Engineer: The target is a T9SS C-terminal target domain-containing protein from Ignavibacteriota, possibly just one domain of it: MEFELLQNYPNPFNPTTTIKFTIPNVGDEYIRPLQTRLIVYDILGREVATLVNTKLQSGNHEVKFDGRNLSSGVYFYKLDVDNIYSASKKMMLIK

The starting binder is a nanobody, numbered sequentially along its chain: EVQLVESGGGLVQPGGSLTLSCAASGFTLSNFDMAWYRQAPGKKRELVAGILEDGTTAYADSVKGRFTISRDNAKNSVYLQMNSLRAEDTAVYYCAAIGDSDDINRRPIAYWGQGTLVTVSS

Structure prediction before any mutation:
Amino acid sequence: MEFELLQNYPNPFNPTTTIKFTIPNVGDEYIRPLQTRLIVYDILGREVATLVNTKLQSGNHEVKFDGRNLSSGVYFYKLDVDNIYSASKKMMLIK
Amino acid sequence: EVQLVESGGGLVQPGGSLTLSCAASGFTLSNFDMAWYRQAPGKKRELVAGILEDGTTAYADSVKGRFTISRDNAKNSVYLQMNSLRAEDTAVYYCAAIGDSDDINRRPIAYWGQGTLVTVSS
Repeated sequence: MEFELLQNYPNPFNPTTTIKFTIPNVGDEYIRPLQTRLIVYDILGREVATLVNTKLQSGNHEVKFDGRNLSSGVYFYKLDVDNIYSASKKMMLIK
Repeated sequence: EVQLVESGGGLVQPGGSLTLSCAASGFTLSNFDMAWYRQAPGKKRELVAGILEDGTTAYADSVKGRFTISRDNAKNSVYLQMNSLRAEDTAVYYCAAIGDSDDINRRPIAYWGQGTLVTVSS
């Protein structure tokens, strides 16, 4: 099972979207939870939401993001797993 | 040598129509998500329409049903057809190419145009 951050769907979105990701297996323990952060940023680099900040088991995960209190615009979401794996993608909120 | 150049702005009466054009040079426009933003006097620049690389379009609620974004890859251009214009549509309209980076420390908007003024007035 490999580290992966998927493009949100729907994109563009109004105001709700789903972000899916995969947490890889590390070390000897197949089910060891890994510290995971999924944070949304605006185009100025400000954190506007924290969607995940906890330990999660390896495997497939998904989270819903609701942008109803944000302005229409481009946002980025960044996944960090165990401070080893990271990825980011852009998404477009158009309300 | 990269440019986005908007054109087609002007003075129009309420209920009227305008077509804005945005021509790209120095890069291939079809490799980018493209957007139209607008900025009214004293207001923040706001996103009004977007077109993704795959052709998916979306619109702000305030312009949905009245504005249509389109792309012509042969002309390396994106357009905004604006119908049923209202006074609140008065703004400088900007074409933007959205950055294609997985690093949020890079430029989120890769390129901006210079803007074209649209005035909706009796």

How does it sit?

Analyst: Every structure and outcome here is a model's prediction, with nothing measured. The binder's framework Leu47 and CDR2 residues Leu52 and Ala58 cover a hydrophobic patch around target Pro12, Met92 and Ile94, while binder Asp61 pairs backbones with target Lys95. CDR1's Asp33 forms a salt bridge with target Lys90. In CDR3, Ile98 rests against target Val74 and Lys90, Ile104 against target Tyr41 and Phe76, and Pro108 against target Ile43 and Phe76.

Engineer: Each round is compared with the parent, the best binder so far. What do the substitutions Gly50Glu and Ile98Phe do together?

Analyst: The pair underperforms in silico. No reliable pose emerges. A charge near target Met92 and Ile94, or a bulky ring beside target Val74, could be responsible.

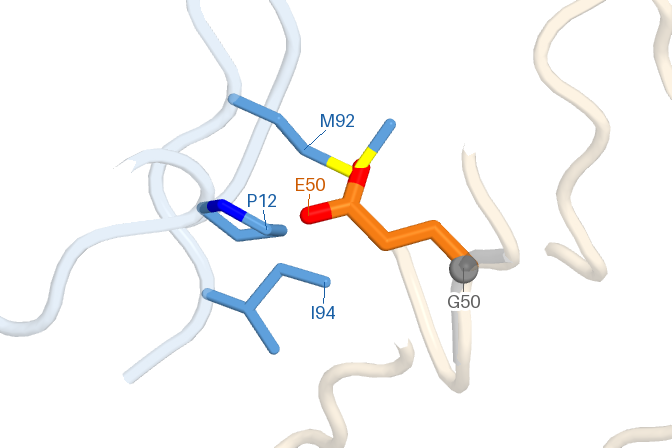
Gly50Glu overlaid on the parent's pose near target Pro12, Met92 and Ile94, with old side chains gray, new ones orange and target residues blue. Dashes in these pictures mark polar contacts in a single prediction; the description keeps to bonds found in a majority of the models.

Engineer: What about Asp102Tyr, in CDR3?

Analyst: It is predicted to bind better and becomes the parent. The backbone hydrogen bond to target Ser88 persists, and the ring adds packing against target Tyr41, Lys78 and Ser88, which probably helps. The pose shifts: binder Ile104 loses its contacts, while framework Tyr37 hydrogen-bonds to the backbone of target Val74.

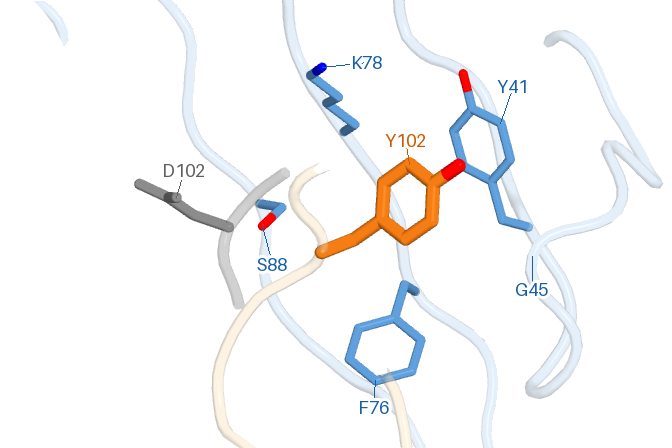
Asp102Tyr in the new pose, with target Tyr41, Phe76, Lys78 and Ser88.

Engineer: And Thr56Asn with Arg107Gly?

Analyst: The modelled interaction gets weaker. CDR2 position 56 only grazes the target's Pro12 loop either way, and CDR3 position 107 loses a faint touch on target Leu44. Such marginal contacts explain little.

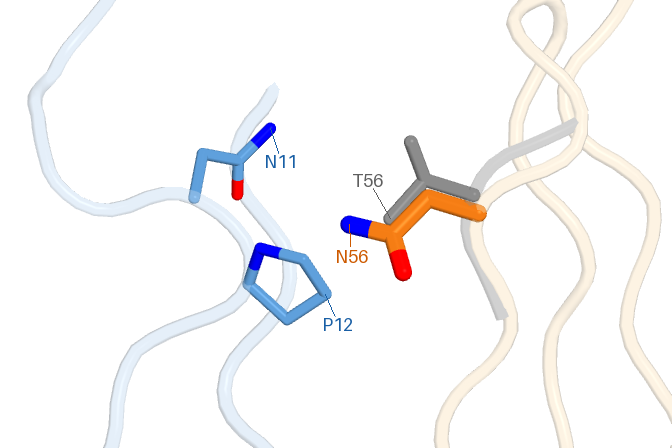
Thr56Asn beside target Asn11 and Pro12.

Engineer: How does Leu52Asn fare?

Analyst: It is far inferior by the score. The parent's leucine lies against target Pro12 and Met92. The variant cannot be placed with confidence, but a polar amide plausibly suits that greasy surface poorly.

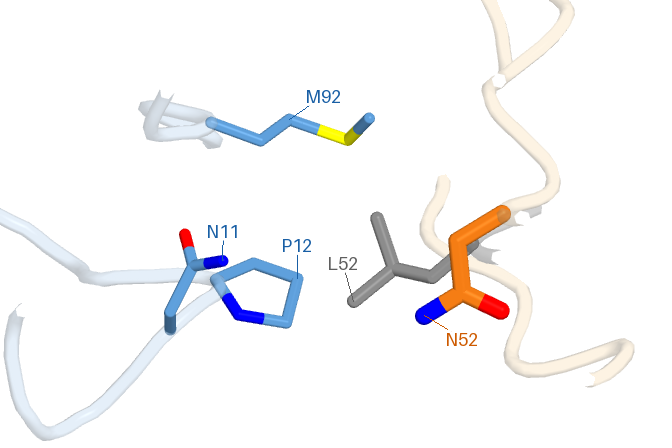
Leu52Asn near target Asn11, Pro12 and Met92.

Engineer: What of Tyr102Phe plus Ile109Leu, both in CDR3?

Analyst: Predicted binding is about unchanged, so the parent stays. Phenylalanine keeps the ring's packing and adds target Phe76, though the hydrogen bond to target Ser88 goes. Leucine retains target Phe76 and also reaches Ile43.

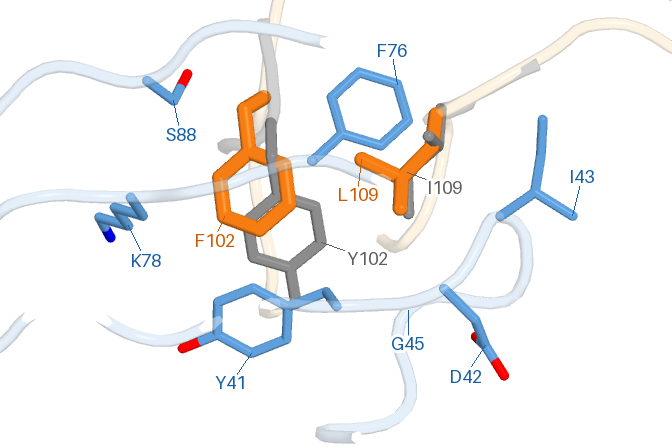
Tyr102Phe and Ile109Leu with target Tyr41, Ile43, Phe76, Lys78 and Ser88.

Engineer: And Gly50Ala, in CDR2?

Analyst: It is predicted to bind worse. Glycine just brushes target Met92 and Ile94. Alanine presses against that methionine, but binder Leu52 and Ala58 both lose target Pro12, suggesting that even a methyl group props the surfaces apart.

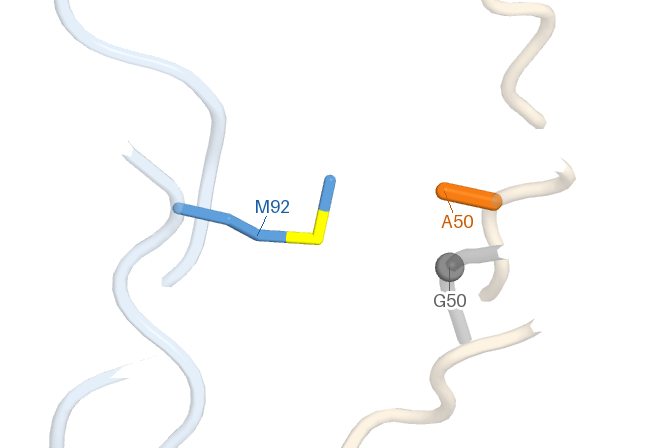
Gly50Ala beside target Met92.

Engineer: What happens with Glu53Thr and Arg106Gly?

Analyst: This design is far superior by the score and becomes the parent. CDR2 position 53 gives up a slight touch on target Lys90. In CDR3, Arg106 has no stable partner, whereas the glycine's backbone hydrogen-bonds to target Ser88. Binder Tyr102 gains target Lys89 and a hydrogen bond to the Lys90 backbone, and binder Arg107 settles against target Leu44. Glycine's flexibility may let the loop reseat, though neither substitution is tested alone.

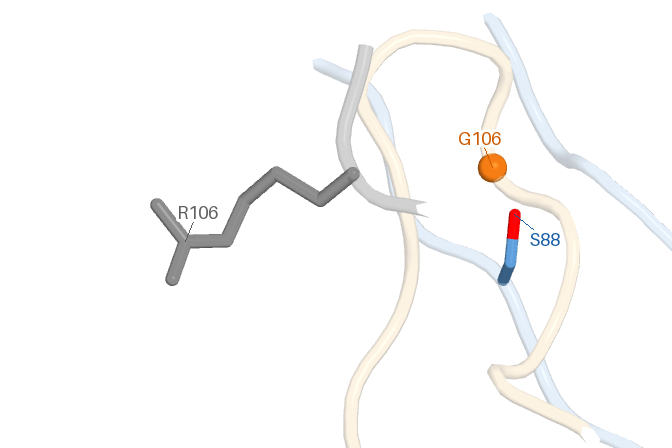
Arg106Gly in the new pose, with target Ser88.

Engineer: On that parent, what does Arg107Gly do alone?

Analyst: The modelled interaction gets much weaker. Arginine lies across target Leu44 and Phe76 and hydrogen-bonds to that leucine's backbone, while glycine makes no lasting contact. Binder Tyr102 also loses its hold on the target's Ser88 to Lys90 stretch, so the arginine seems to anchor the wider loop.

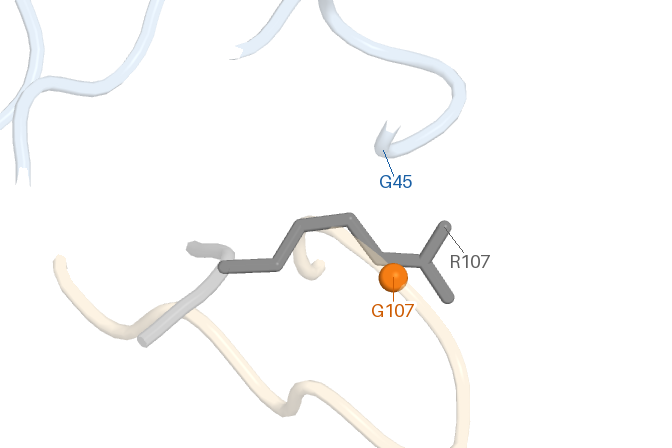
Arg107Gly in the new pose, with target Gly45.

Engineer: How about Asp100Glu, in CDR3?

Analyst: It is about level with the parent in silico and is not kept. Either acid forms a salt bridge with target Lys90, whose flexible side chain presumably accommodates the extra length.

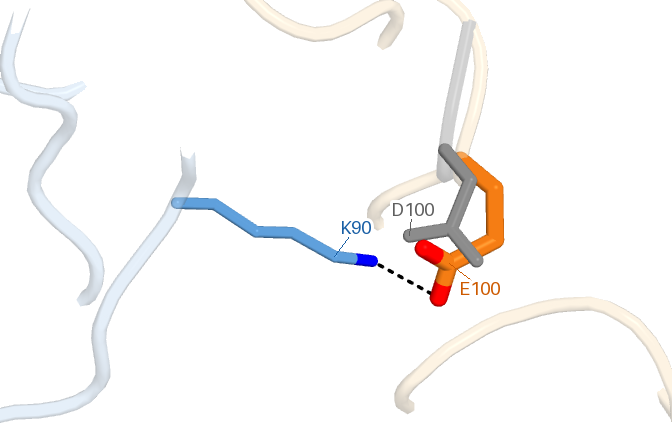
Asp100Glu beside target Lys90.

Engineer: And Pro108Val?

Analyst: It underperforms by a wide margin in silico. Valine keeps target Phe76 but loses Ile43, and neighboring binder Arg107 lets go of target Leu44. Proline's rigid ring may help position the arginine in a way valine cannot.

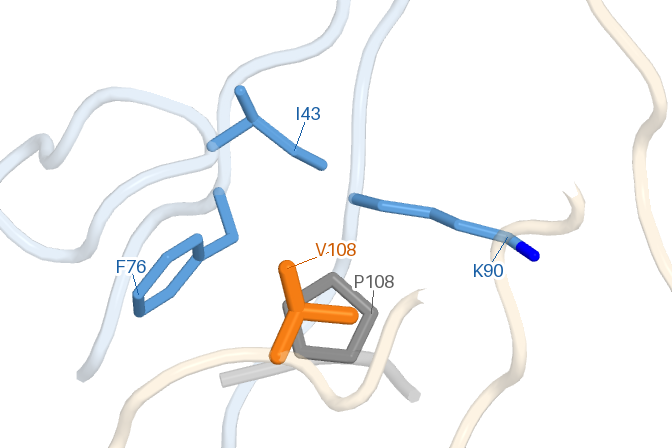
Pro108Val with target Ile43, Phe76 and Lys90.

Engineer: What comes of Ala58Gly with Tyr102Phe?

Analyst: The pair is predicted to bind much worse. Without its methyl, position 58 scarcely reaches target Pro12 and Ile94. Without its hydroxyl, position 102 loses the hydrogen bond to the target's Lys90 backbone. Binder Gly106 and Arg107 lose their hydrogen bonds too. Either substitution could be responsible, since the earlier tolerance of phenylalanine belongs to a different parent.

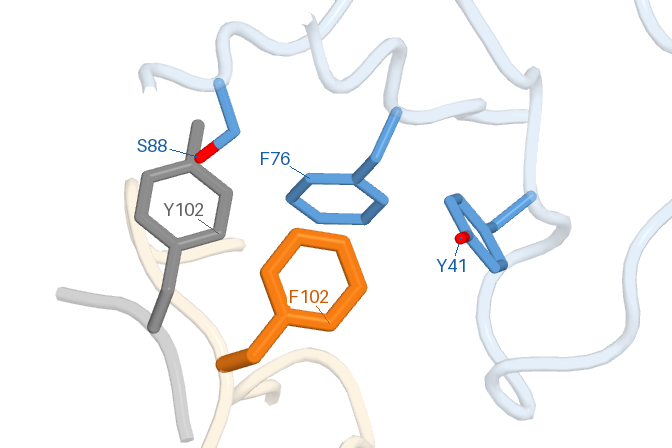
Tyr102Phe in the new pose, with target Tyr41, Phe76 and Ser88.

Engineer: And Phe32Tyr with Arg107Gly?

Analyst: By the score, it is far inferior. Neither ring at CDR1 position 32 engages the target steadily, while glycine again forfeits target Leu44 and Phe76. Judging from Arg107Gly alone, that loss is probably enough.

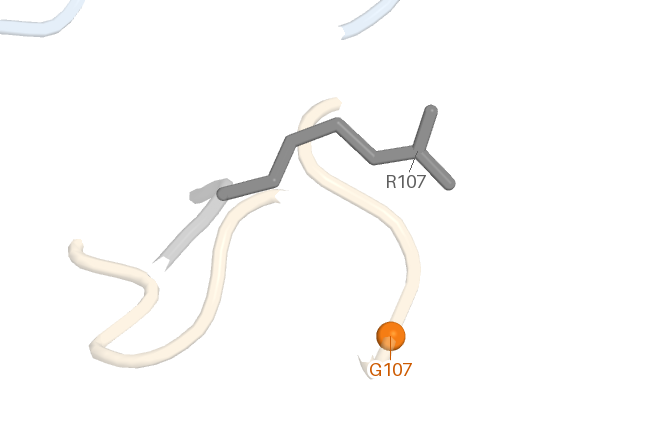
Arg107Gly in the new pose, with no target residue close enough to draw.

Engineer: What does Ile98Asn do?

Analyst: It greatly weakens the modelled interaction. Asparagine still meets target Val74 and Lys90, but the position's backbone hydrogen bond to that lysine disappears. An amide is also likely a poor partner for the nonpolar valine.

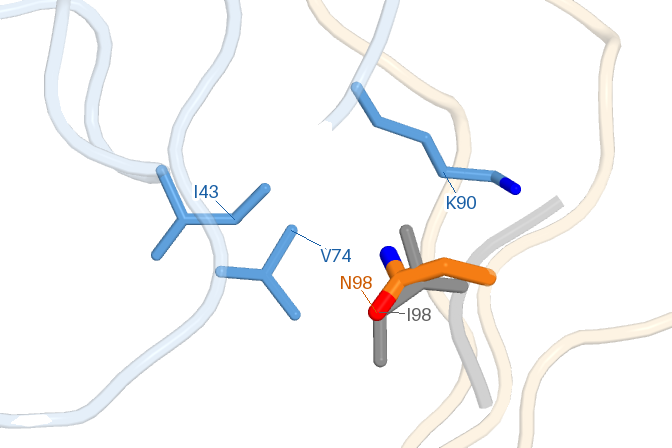
Ile98Asn with target Ile43, Val74 and Lys90.

Engineer: How do Asp33Trp and Tyr102His fare?

Analyst: They come out about even by the score, and the parent stays. Tryptophan trades the salt bridge for packing on target Val74, Lys90, Met91 and Met92. Histidine only skims target Ser88 and Lys89 and lacks tyrosine's hydrogen bond. A gain may be cancelling a loss.

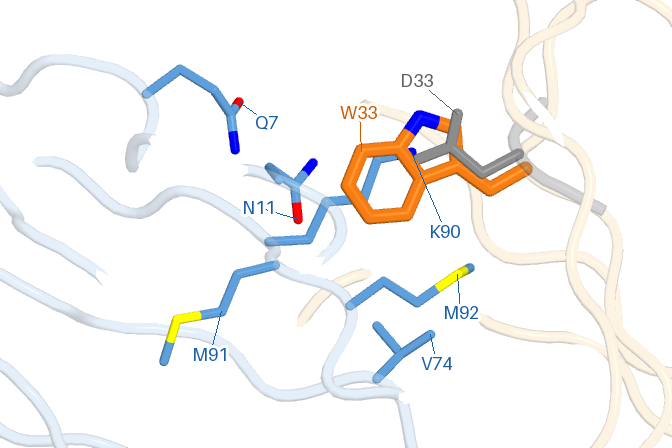
Asp33Trp with target Val74, Lys90, Met91 and Met92.

Engineer: What is the effect of Tyr102Pro with Arg107Gly?

Analyst: That combination falls far below the parent in silico. The pose shifts, and proline lies against target Phe76 and Ser88 without tyrosine's hydrogen bond to the target's Lys90 backbone. Glycine replaces none of the arginine's contacts, and binder Gly106 loses its bond to target Ser88. Since Arg107Gly is costly alone, proline's share is unclear.

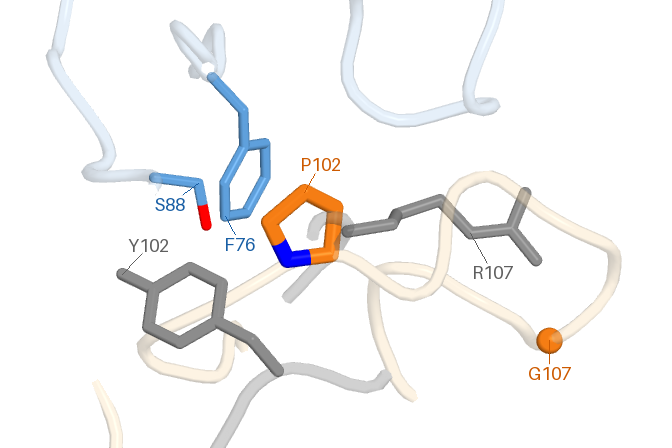
Tyr102Pro and Arg107Gly in the new pose, with target Phe76 and Ser88.

Engineer: What about Met34Tyr with Pro108Trp?

Analyst: Predicted binding hardly moves, so neither is carried forward. CDR1 position 34 goes from no stable contact to grazing target Met92. Tryptophan keeps proline's partners, adds target Lys89 and Lys90, and pairs backbones with target Ile43. However, binder Leu47, Leu52 and Ala58 each lose a contact, perhaps offsetting those gains.

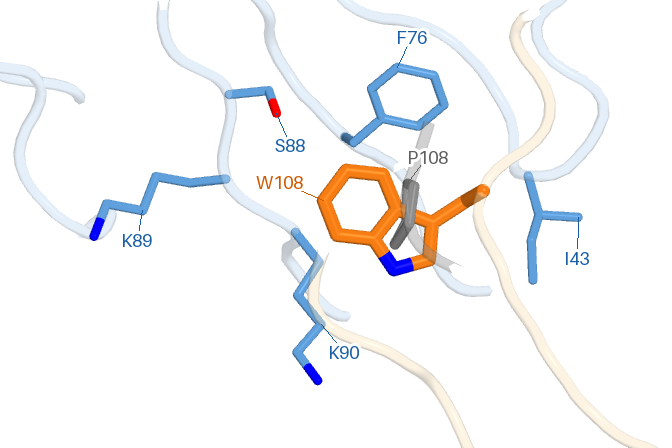
Pro108Trp with target Ile43, Phe76, Lys89 and Lys90.

Engineer: And Arg107Gly with Pro108Val?

Analyst: The modelled interaction becomes far weaker. Here valine keeps both target Ile43 and Phe76, but the arginine's grip on target Leu44 and Phe76 is gone, and binder Tyr102 and Gly106 lose their hydrogen bonds. Packing at position 108 seems insufficient to hold the loop in place.

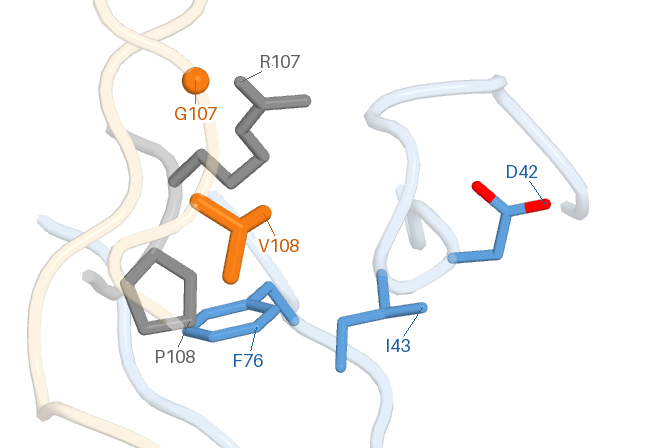
Pro108Val and Arg107Gly in the new pose, with target Asp42, Ile43 and Phe76.

Engineer: Which design comes out best overall?

Analyst: The one carrying Glu53Thr, Asp102Tyr and Arg106Gly. It is predicted to bind far better than the start, with a confidently modelled interface. Its sequence is: EVQLVESGGGLVQPGGSLTLSCAASGFTLSNFDMAWYRQAPGKKRELVAGILTDGTTAYADSVKGRFTISRDNAKNSVYLQMNSLRAEDTAVYYCAAIGDSYDINGRPIAYWGQGTLVTVSS

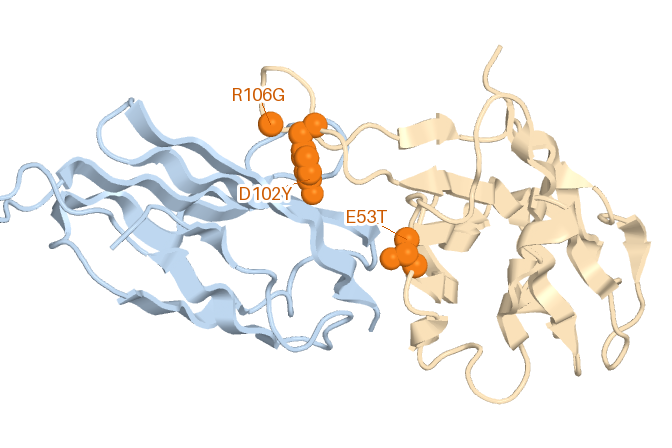
The whole final complex, with the target pale blue, the binder pale orange and the side chains that differ from the start as orange spheres.

Engineer: So what does this target want from a binder?

Analyst: The predictions favor close, nonpolar cover over target Pro12, Met92 and Ile94, supplied by binder Leu47, Leu52 and Ala58, with Gly50 leaving room. They also favor a hydrophobic residue such as binder Ile98 against target Val74. Target Lys90 pairs with acids at binder positions 33 and 100, although either acid serves at 100, and tryptophan at 33 is tolerated alongside Tyr102His.

Further along CDR3, they favor tyrosine at 102 and glycine at 106, both hydrogen-bonded to the target's Ser88 to Lys90 strand, though that glycine is only seen together with Glu53Thr. Binder Arg107 and Pro108 then cover target Ile43, Leu44 and Phe76.

They disfavor a side chain at binder position 50, asparagine at 52 or 98, valine at 108 and, most consistently, glycine in place of Arg107.